# A nanobody against a bacterial DUF433 protein

The starting design is a 119-residue nanobody that sits mainly against loops of its target, a bacterial DUF433 domain-containing protein. All structures and binding outcomes here are computed, not measured.

Target: MGMSFEKGPLMLELDRITQQPEVMGGKACIRGMRVTVSTVVGQIGAGYTVDEVLADYPYLEREDIMQALRYAAWRAEEREVQLAGGT

Starting design: QWQLVESGGGLVQAGGSLRLSCTASGFDFDDYDMGWYRQTAGNEREWVAFITYGGLPFYADSVKGRFTISRDNAKNTVYLQMNSLKPEDTAVYYCAALSYIGDVPDKYWGQGTPVTVSS

Structure prediction before any mutation:
């Protein structure tokens, strides 16, 4: 379809996600910080609430956490192509 | 062996200015995000300002436009320029280094430097 200006719809909406080759080994981070998306998502997955994460990372905002989760959801949509005969 | 030493606190009249410094040793300062926090009696520490390893600053709403965080990597030092000080800025100010080392992400604190703003 005619989306020549976008690499994916969610990435244009994710203005708080930054990724540079020299930062945290190229991992996706929050607003230029060394706080990675995987760190934020991992805290939520470990059972911490959004408010508990914000208490530990007071320089983050709620939308940072929401965008980290949306980024992770977008990444999880990728399909793996399994090679025939692998087992 | 990590050490953060704050200085520059003191007594100042409302409307005045102070510059806090925090000198780091025992780690590669250039690779760390740095922050300033403050604490008043009977309360938990409150975040004030944060600066990325690359120099991008962020501020709590209560200090935006009055405080400026900066860093000098050649001196292993982070600064907090506090202007237009108010009595509610009275607190002990703490420097913090924020990073992951090996398997243990942690936050390293300095000893604190007291600031008193008189009306």
């Amino acid at each position: 379809m005619g989306m020549s200006f976008e690499k994916g719809p969610l990435m244009l909406e994710l203005d708080r996600i930054t990724q540079q080759p020299e930062v945290m080994g190229g991992k996706a981070c929050i607003r230029g910080m060394r706080v990675t998306v995987s760190t934020v998502v991992g805290q939520i997955g470990a059972g911490y609430t959004v408010d508990e994460v914000l208490a530990d990372y007071p320089y983050l905002e709620r939308e940072d956490i929401m965008q980290a989760l949306r980024y992770a959801a977008w990444r999880a949509e990728e399909r793996e192509v399994q090679l025939a005969g692998g087992t | 062996q990590w050490q953060l030493v704050e200085s520059g606190g003191g007594l100042v009249q409302a409307g005045g200015s102070l510059r806090l410094s925090c000198t780091a040793s025992g780690f590669d300062f250039d690779d760390y995000d740095m922050g300033w926090y403050r604490q008043t009696a009977g309360n938990e520490r409150e975040w004030v300002a944060f600066i990325t390893y690359g120099g991008l600053p962020f501020y709590a709403d209560s200090v935006k436009g009055r405080f400026t965080i900066s860093r000098d990597n050649a001196k292993n030092t982070v600064y907090l320029q506090m202007n237009s000080l108010k009595p509610e800025d009275t607190a002990v100010y703490y420097c913090a280094a924020l990073s992951y080392i090996g398997d243990v992400p942690d936050k390293y604190w300095g000893q604190g430097t007291p600031v008193t703003v008189s009306s």

Numbering runs sequentially along each chain, not by an antibody scheme, and residues belong to the binder unless marked "target". In CDR1, D31 and D33 hydrogen-bond with target R34. In CDR2, F50, T52, Y53 and F58 cover target R31 through R34, while F50, framework W47 and CDR3's L98 meet target Y59.

Each candidate is made from, and compared with, the best design so far, called the template.

## CDR2 and the surroundings of target Y59

Q: In the computational model, does L56M tighten or loosen the complex?

A: Neither; the modelled complex is about as tight, and the template stays. Leucine and methionine both merely graze target R31.

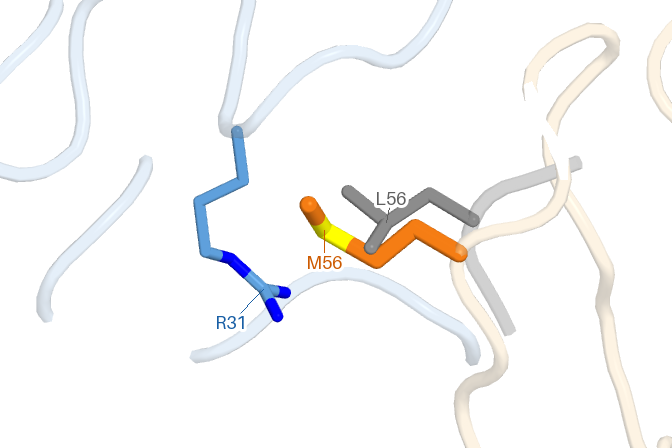
L56M beside target R31, with the old side chain gray, the new one orange and target residues blue. Throughout, dashed lines are the polar contacts of just the one model drawn; the text follows the consensus of the predictions, so the two can differ.

Q: Is F50S with F58N predicted to be affinity-enhancing, affinity-reducing or neutral?

A: Strongly affinity-reducing, by prediction. F50 lies against target M33 and Y59, and F58 against target R31 and M33. The candidate cannot be placed reliably, plausibly because small polar groups cannot replace that aromatic surface.

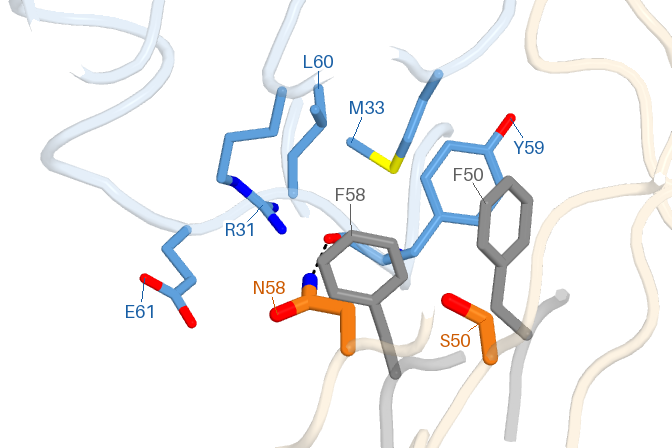
F58N and F50S with target R31, M33 and Y59.

Q: Does L98D reduce the binder's predicted hold on the target?

A: No, the predicted hold becomes far firmer, and this candidate becomes the template. Leucine only rests against target Y59, whereas aspartate hydrogen-bonds to it, probably satisfying the tyrosine's hydroxyl.

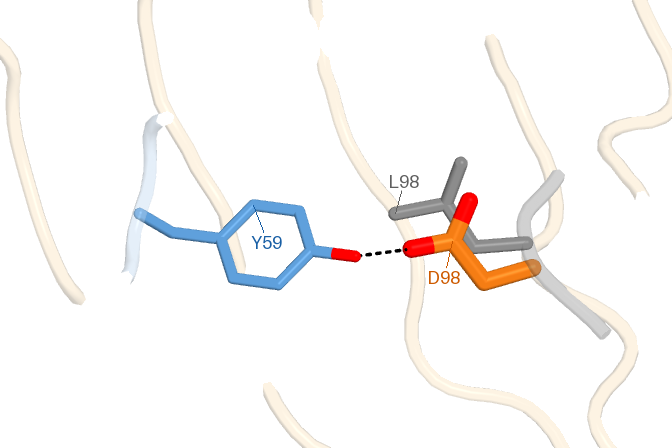
L98D beside target Y59.

Q: Does modelled binding survive F50L, F58D, Y100F and P105G intact?

A: No, it weakens greatly in the model, leaving no dependable pose. Both CDR2 phenylalanines disappear, Y100 loses the hydroxyl suited to its hydrogen bond with target Y59, and flexible glycine replaces the proline against target Y57. The blame cannot be apportioned.

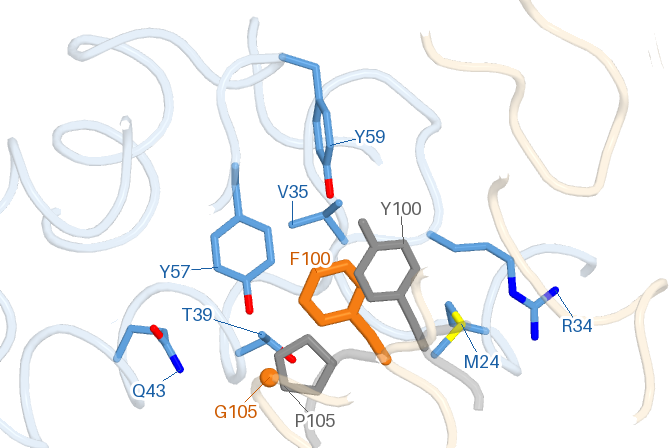
Y100F and P105G with target R34, V35, Y57 and Y59.

Q: Is P105R expected to improve or worsen binding?

A: Neither; it looks neutral in the model and is not kept. Arginine retains proline's contact with target Y57 and adds hydrogen bonds to target Y59 and the backbone of target D56. The contacts do not explain the lack of gain.

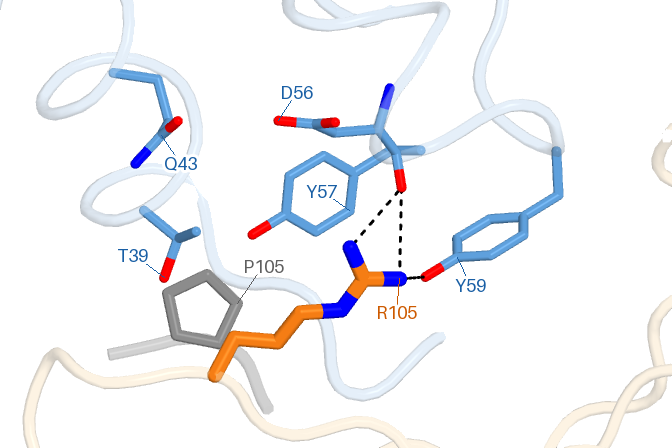
P105R with target D56, Y57 and Y59.

## Around target R34 and V35

Q: Do D31E and Y100L tighten or loosen the modelled complex?

A: They loosen the modelled complex, although E31 adds a salt bridge to target R34. L100 touches target V35, T39 and Y57 but gives up tyrosine's contact with target R34 and hydrogen bond to target Y59, which may outweigh the bridge.

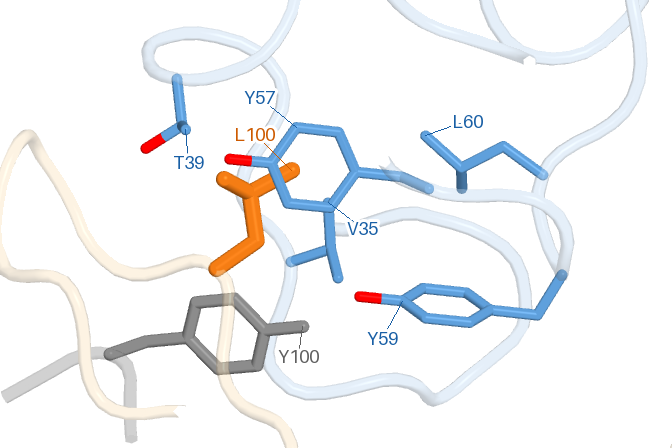
Y100L with target V35, T39, Y57 and Y59, the old binder laid onto the new pose.

Q: How would you categorise the predicted effect of D33E with Y53M?

A: Predicted affinity falls. The longer E33 keeps the hydrogen bond to target R34's backbone but leaves target M33, and M53 loses the ring's contact with target V23. T52 also parts from target G32, suggesting a poorer local fit.

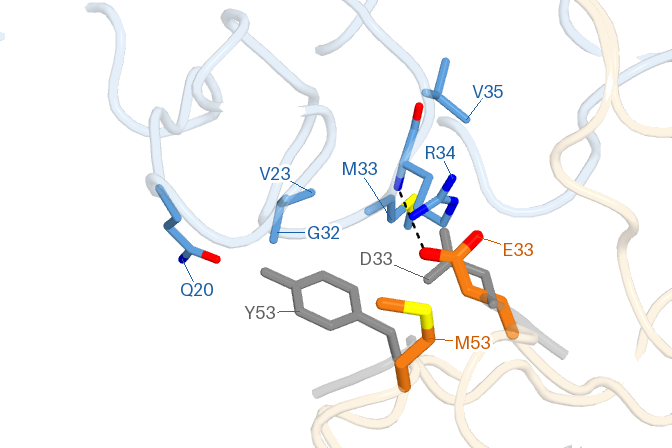
D33E and Y53M with target V23, M33 and R34.

Q: Do L56Q and Y100W reduce the computed hold?

A: Yes, the computed hold is reduced. Position 56 still just brushes target R31. W100 keeps a hydrogen bond to target Y59 and newly reaches target T39, V40, Y57 and L60, but leaves target R34, while T52 leaves target G32. Broader contact need not mean better fit.

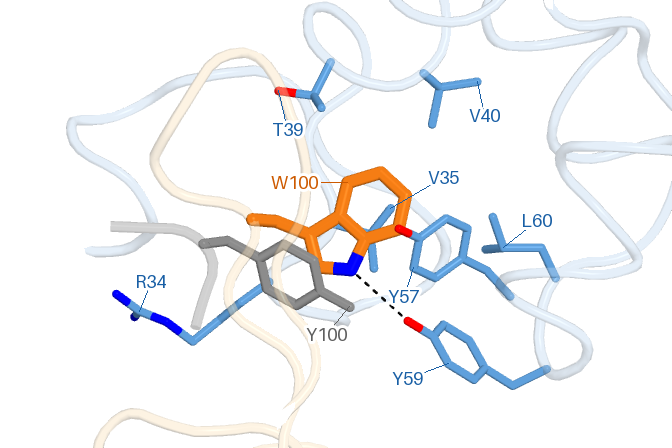
Y100W with target R34, V35, T39, V40, Y57, Y59 and L60.

Q: Does predicted binding survive Y53S with P105R intact?

A: Yes, and the prediction improves, so both enter the template. S53 trades packing against target V23 and R34 for a hydrogen bond to the latter. R105 again bonds to target D56 and Y59, while Y100 leaves target R34 and V35. Since P105R alone is neutral, serine apparently helps, either by itself or together with arginine.

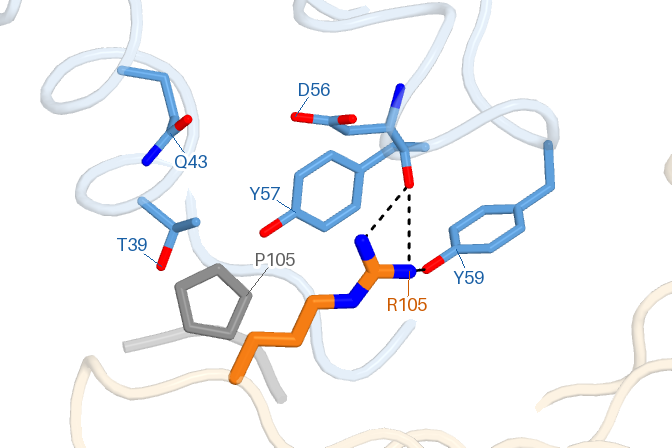
P105R among target T39, Q43, D56, Y57 and Y59.

## The charged contacts and their neighbours

Q: Can you tell me whether D30S, Y32L, D98Y and K107T improve or worsen computed binding?

A: They improve computed binding, and all four join the template. Positions 30 and 107 have no lasting target contact, and 32 only skims target R34. Y98 packs against target Y59 in place of aspartate's hydrogen bond. Elsewhere, D33 swaps its earlier contacts for a salt bridge with target R34, D103 gains one with target K27, and Y100 returns to target R34. The benefit may be indirect, and no single substitution can claim it.

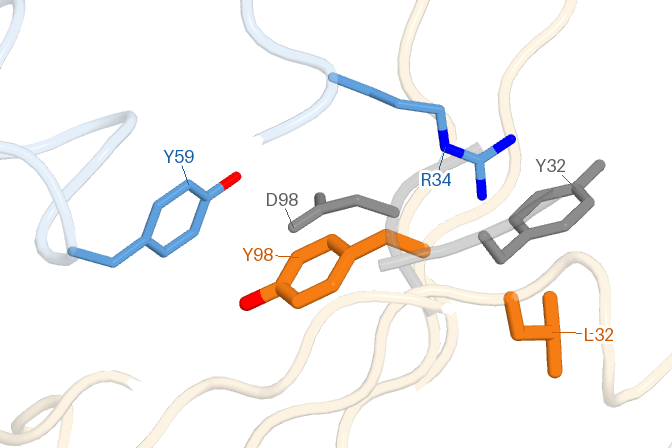
D98Y and Y32L with target R34 and Y59.

Q: In the model, do F50K and R105Y tighten or loosen the complex?

A: They loosen the modelled complex. K50 still lies against target M33 and Y59. Y105 touches target V35 and Y57 but loses arginine's hydrogen bonds and the salt bridge it now makes with target D56. The bridges from D31 and D33 to target R34 also vanish, so lost charge pairing is a plausible cause.

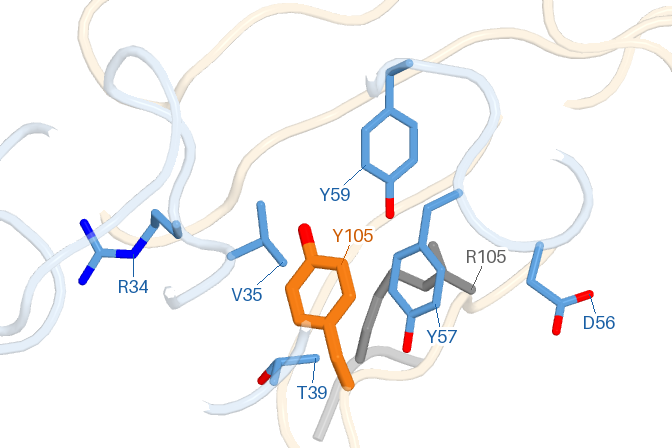
R105Y with target V35, D56, Y57 and Y59.

Q: Are F50S, S53R, Y98N and D103N together predicted to enhance affinity, reduce it or leave it alone?

A: Predicted affinity drops sharply, and no trustworthy pose emerges. Two rings that meet target Y59 are removed, and R53 puts positive charge near target R34. D103, which pairs with target K27 and hydrogen-bonds to target T36 and S38, loses its charge. Any of these could contribute.

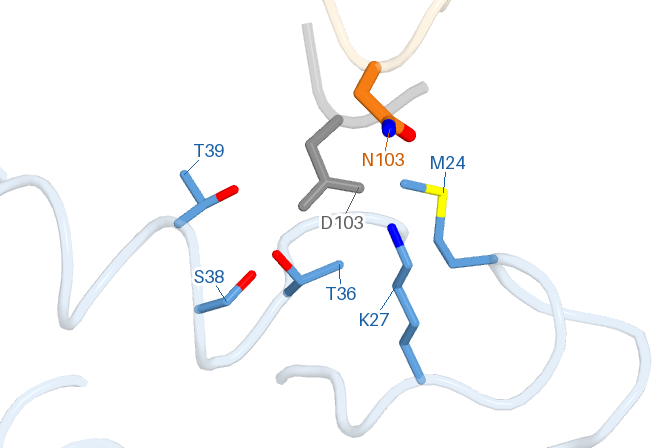
D103N with target K27, T36 and S38, the candidate laid onto the template's pose.

Q: May I ask whether R105P reduces the predicted hold?

A: Yes, the predicted hold is greatly reduced. Proline touches target T39 and Y57 but cannot supply arginine's bonds to target D56 and Y59, and the salt bridges to target R34 go too. These two residues rank alike in an earlier template, so arginine's value seems to depend on its surroundings.

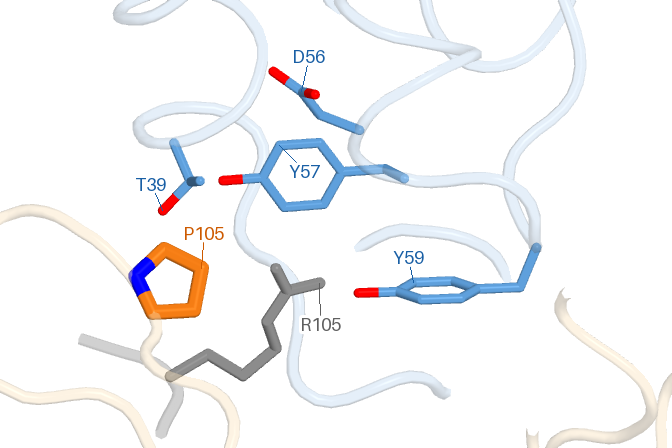
R105P with target T39, D56, Y57 and Y59.

## CDR3 and CDR1

Q: Does computed binding survive I101R intact?

A: Yes, computed binding is essentially unchanged, and the template keeps I101. Neither side chain settles against the target, which probably explains the tolerance.

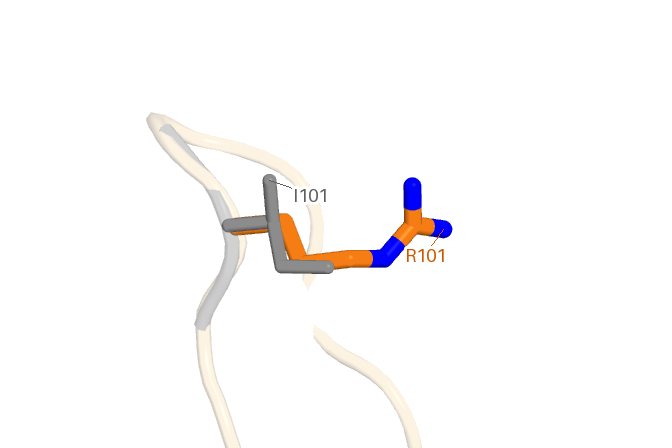
I101R, with no target residue near enough to draw.

Q: Are D31R and R105K expected to improve or worsen binding?

A: They are expected to worsen it. R31 keeps its backbone hydrogen bond but now confronts target R34 with a like charge. K105 preserves the bonds to target D56, though not to target Y59. The salt bridges of D33 and D103 also disappear, so repulsion may be only part of the cost.

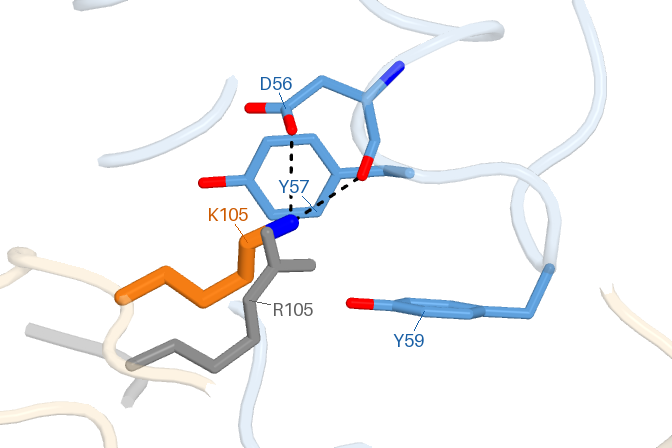
R105K with target D56, Y57 and Y59.

Q: Do D31E, D33E, Y100E and D103A tighten or loosen the modelled complex?

A: The modelled complex becomes far looser. E31 and E100 form salt bridges with target R34, while E33 trades its bridge for packing and a backbone contact. A103 loses target K27, T36 and S38, and R105 lets go of target D56. Gathering acids around one arginine apparently cannot compensate.

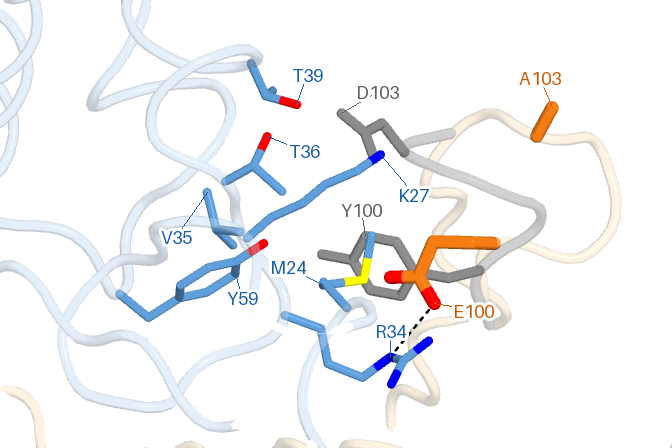
Y100E and D103A with target K27, R34 and T36.

Q: How would you categorise R105V for predicted affinity?

A: Strongly affinity-reducing in the model, with no reliable placement. Short, nonpolar valine cannot reproduce arginine's bonds to target D56 and Y59, the likely reason.

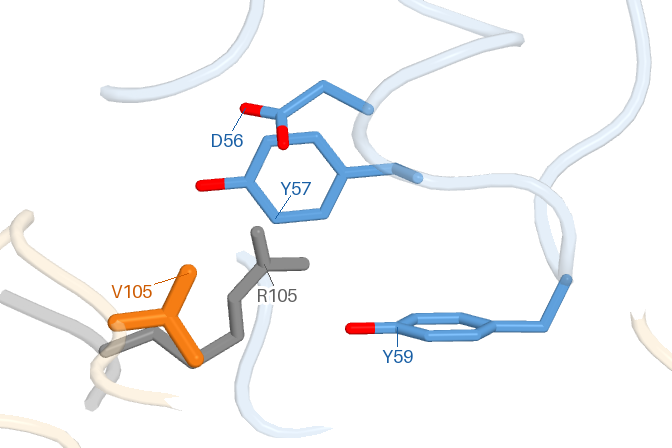
R105V with target D56, Y57 and Y59, the candidate laid onto the template's pose.

Q: Does D33W reduce the modelled hold on the target?

A: Yes, the modelled hold is far weaker, and the pose is uncertain. Tryptophan removes the charge that pairs with target R34, and its bulk may not fit.

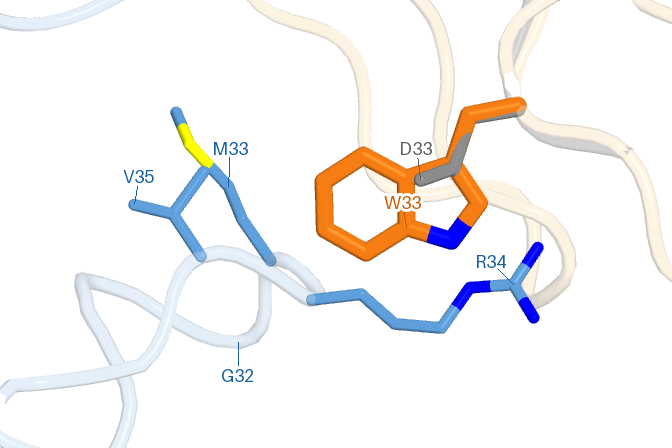
D33W with target G32 through V35, the candidate laid onto the template's pose.

Q: Does predicted binding survive D33E with G102I intact?

A: No, predicted binding weakens. E33 touches target R34 and bonds to its backbone, but the salt bridge is gone. I102, like glycine, hardly reaches target M24, and neighbouring D103 loses its hydrogen bond to target T36. Either the longer acid or a less flexible loop could be responsible.

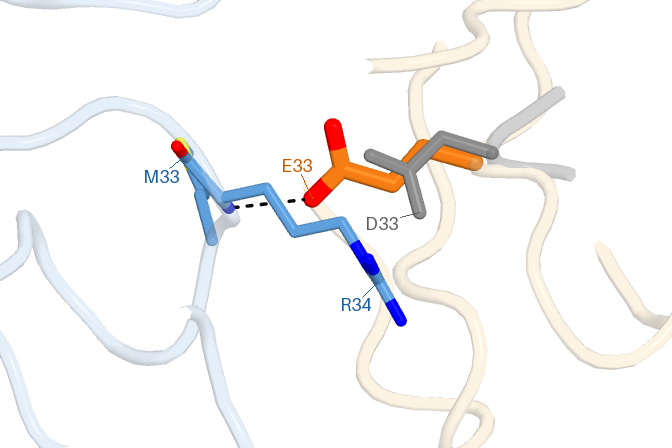
D33E with target M33 and R34.

## The whole interface

The best design carries D30S, Y32L, Y53S, L98Y, P105R and K107T. It has a confidently modelled interface and is predicted to bind far better than the starting design.

Final design: QWQLVESGGGLVQAGGSLRLSCTASGFDFSDLDMGWYRQTAGNEREWVAFITSGGLPFYADSVKGRFTISRDNAKNTVYLQMNSLKPEDTAVYYCAAYSYIGDVRDTYWGQGTPVTVSS

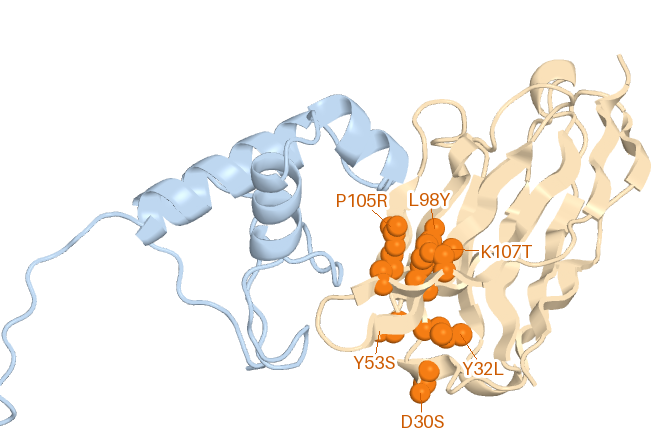
The final complex, with the target pale blue, the binder pale orange and side chains that differ from the start as orange spheres.

The predictions favor an aromatic patch flanked by matched charges. Y37, W47, F50, F58 and Y98 together cover target R31, M33, P58 and Y59, with T52 alongside; aspartate also serves well at 98 in an earlier template. Aspartates at 31 and 33 pair with target R34, with tyrosine at 100 and a small serine at 53 nearby. Aspartate at 103 engages target K27, T36 and S38, and arginine at 105 spans target D56, Y57 and Y59.

In this setting, the predictions argue most directly against proline or valine at 105 and tryptophan at 33. They also disfavor replacing F50, F58, Y100 or D103, lengthening the acids at 31 and 33, and reversing the charge at 31, though that evidence comes only from combined substitutions. Positions 56 and 101 carry little of the interface, and each tolerates the one substitution tried there alone.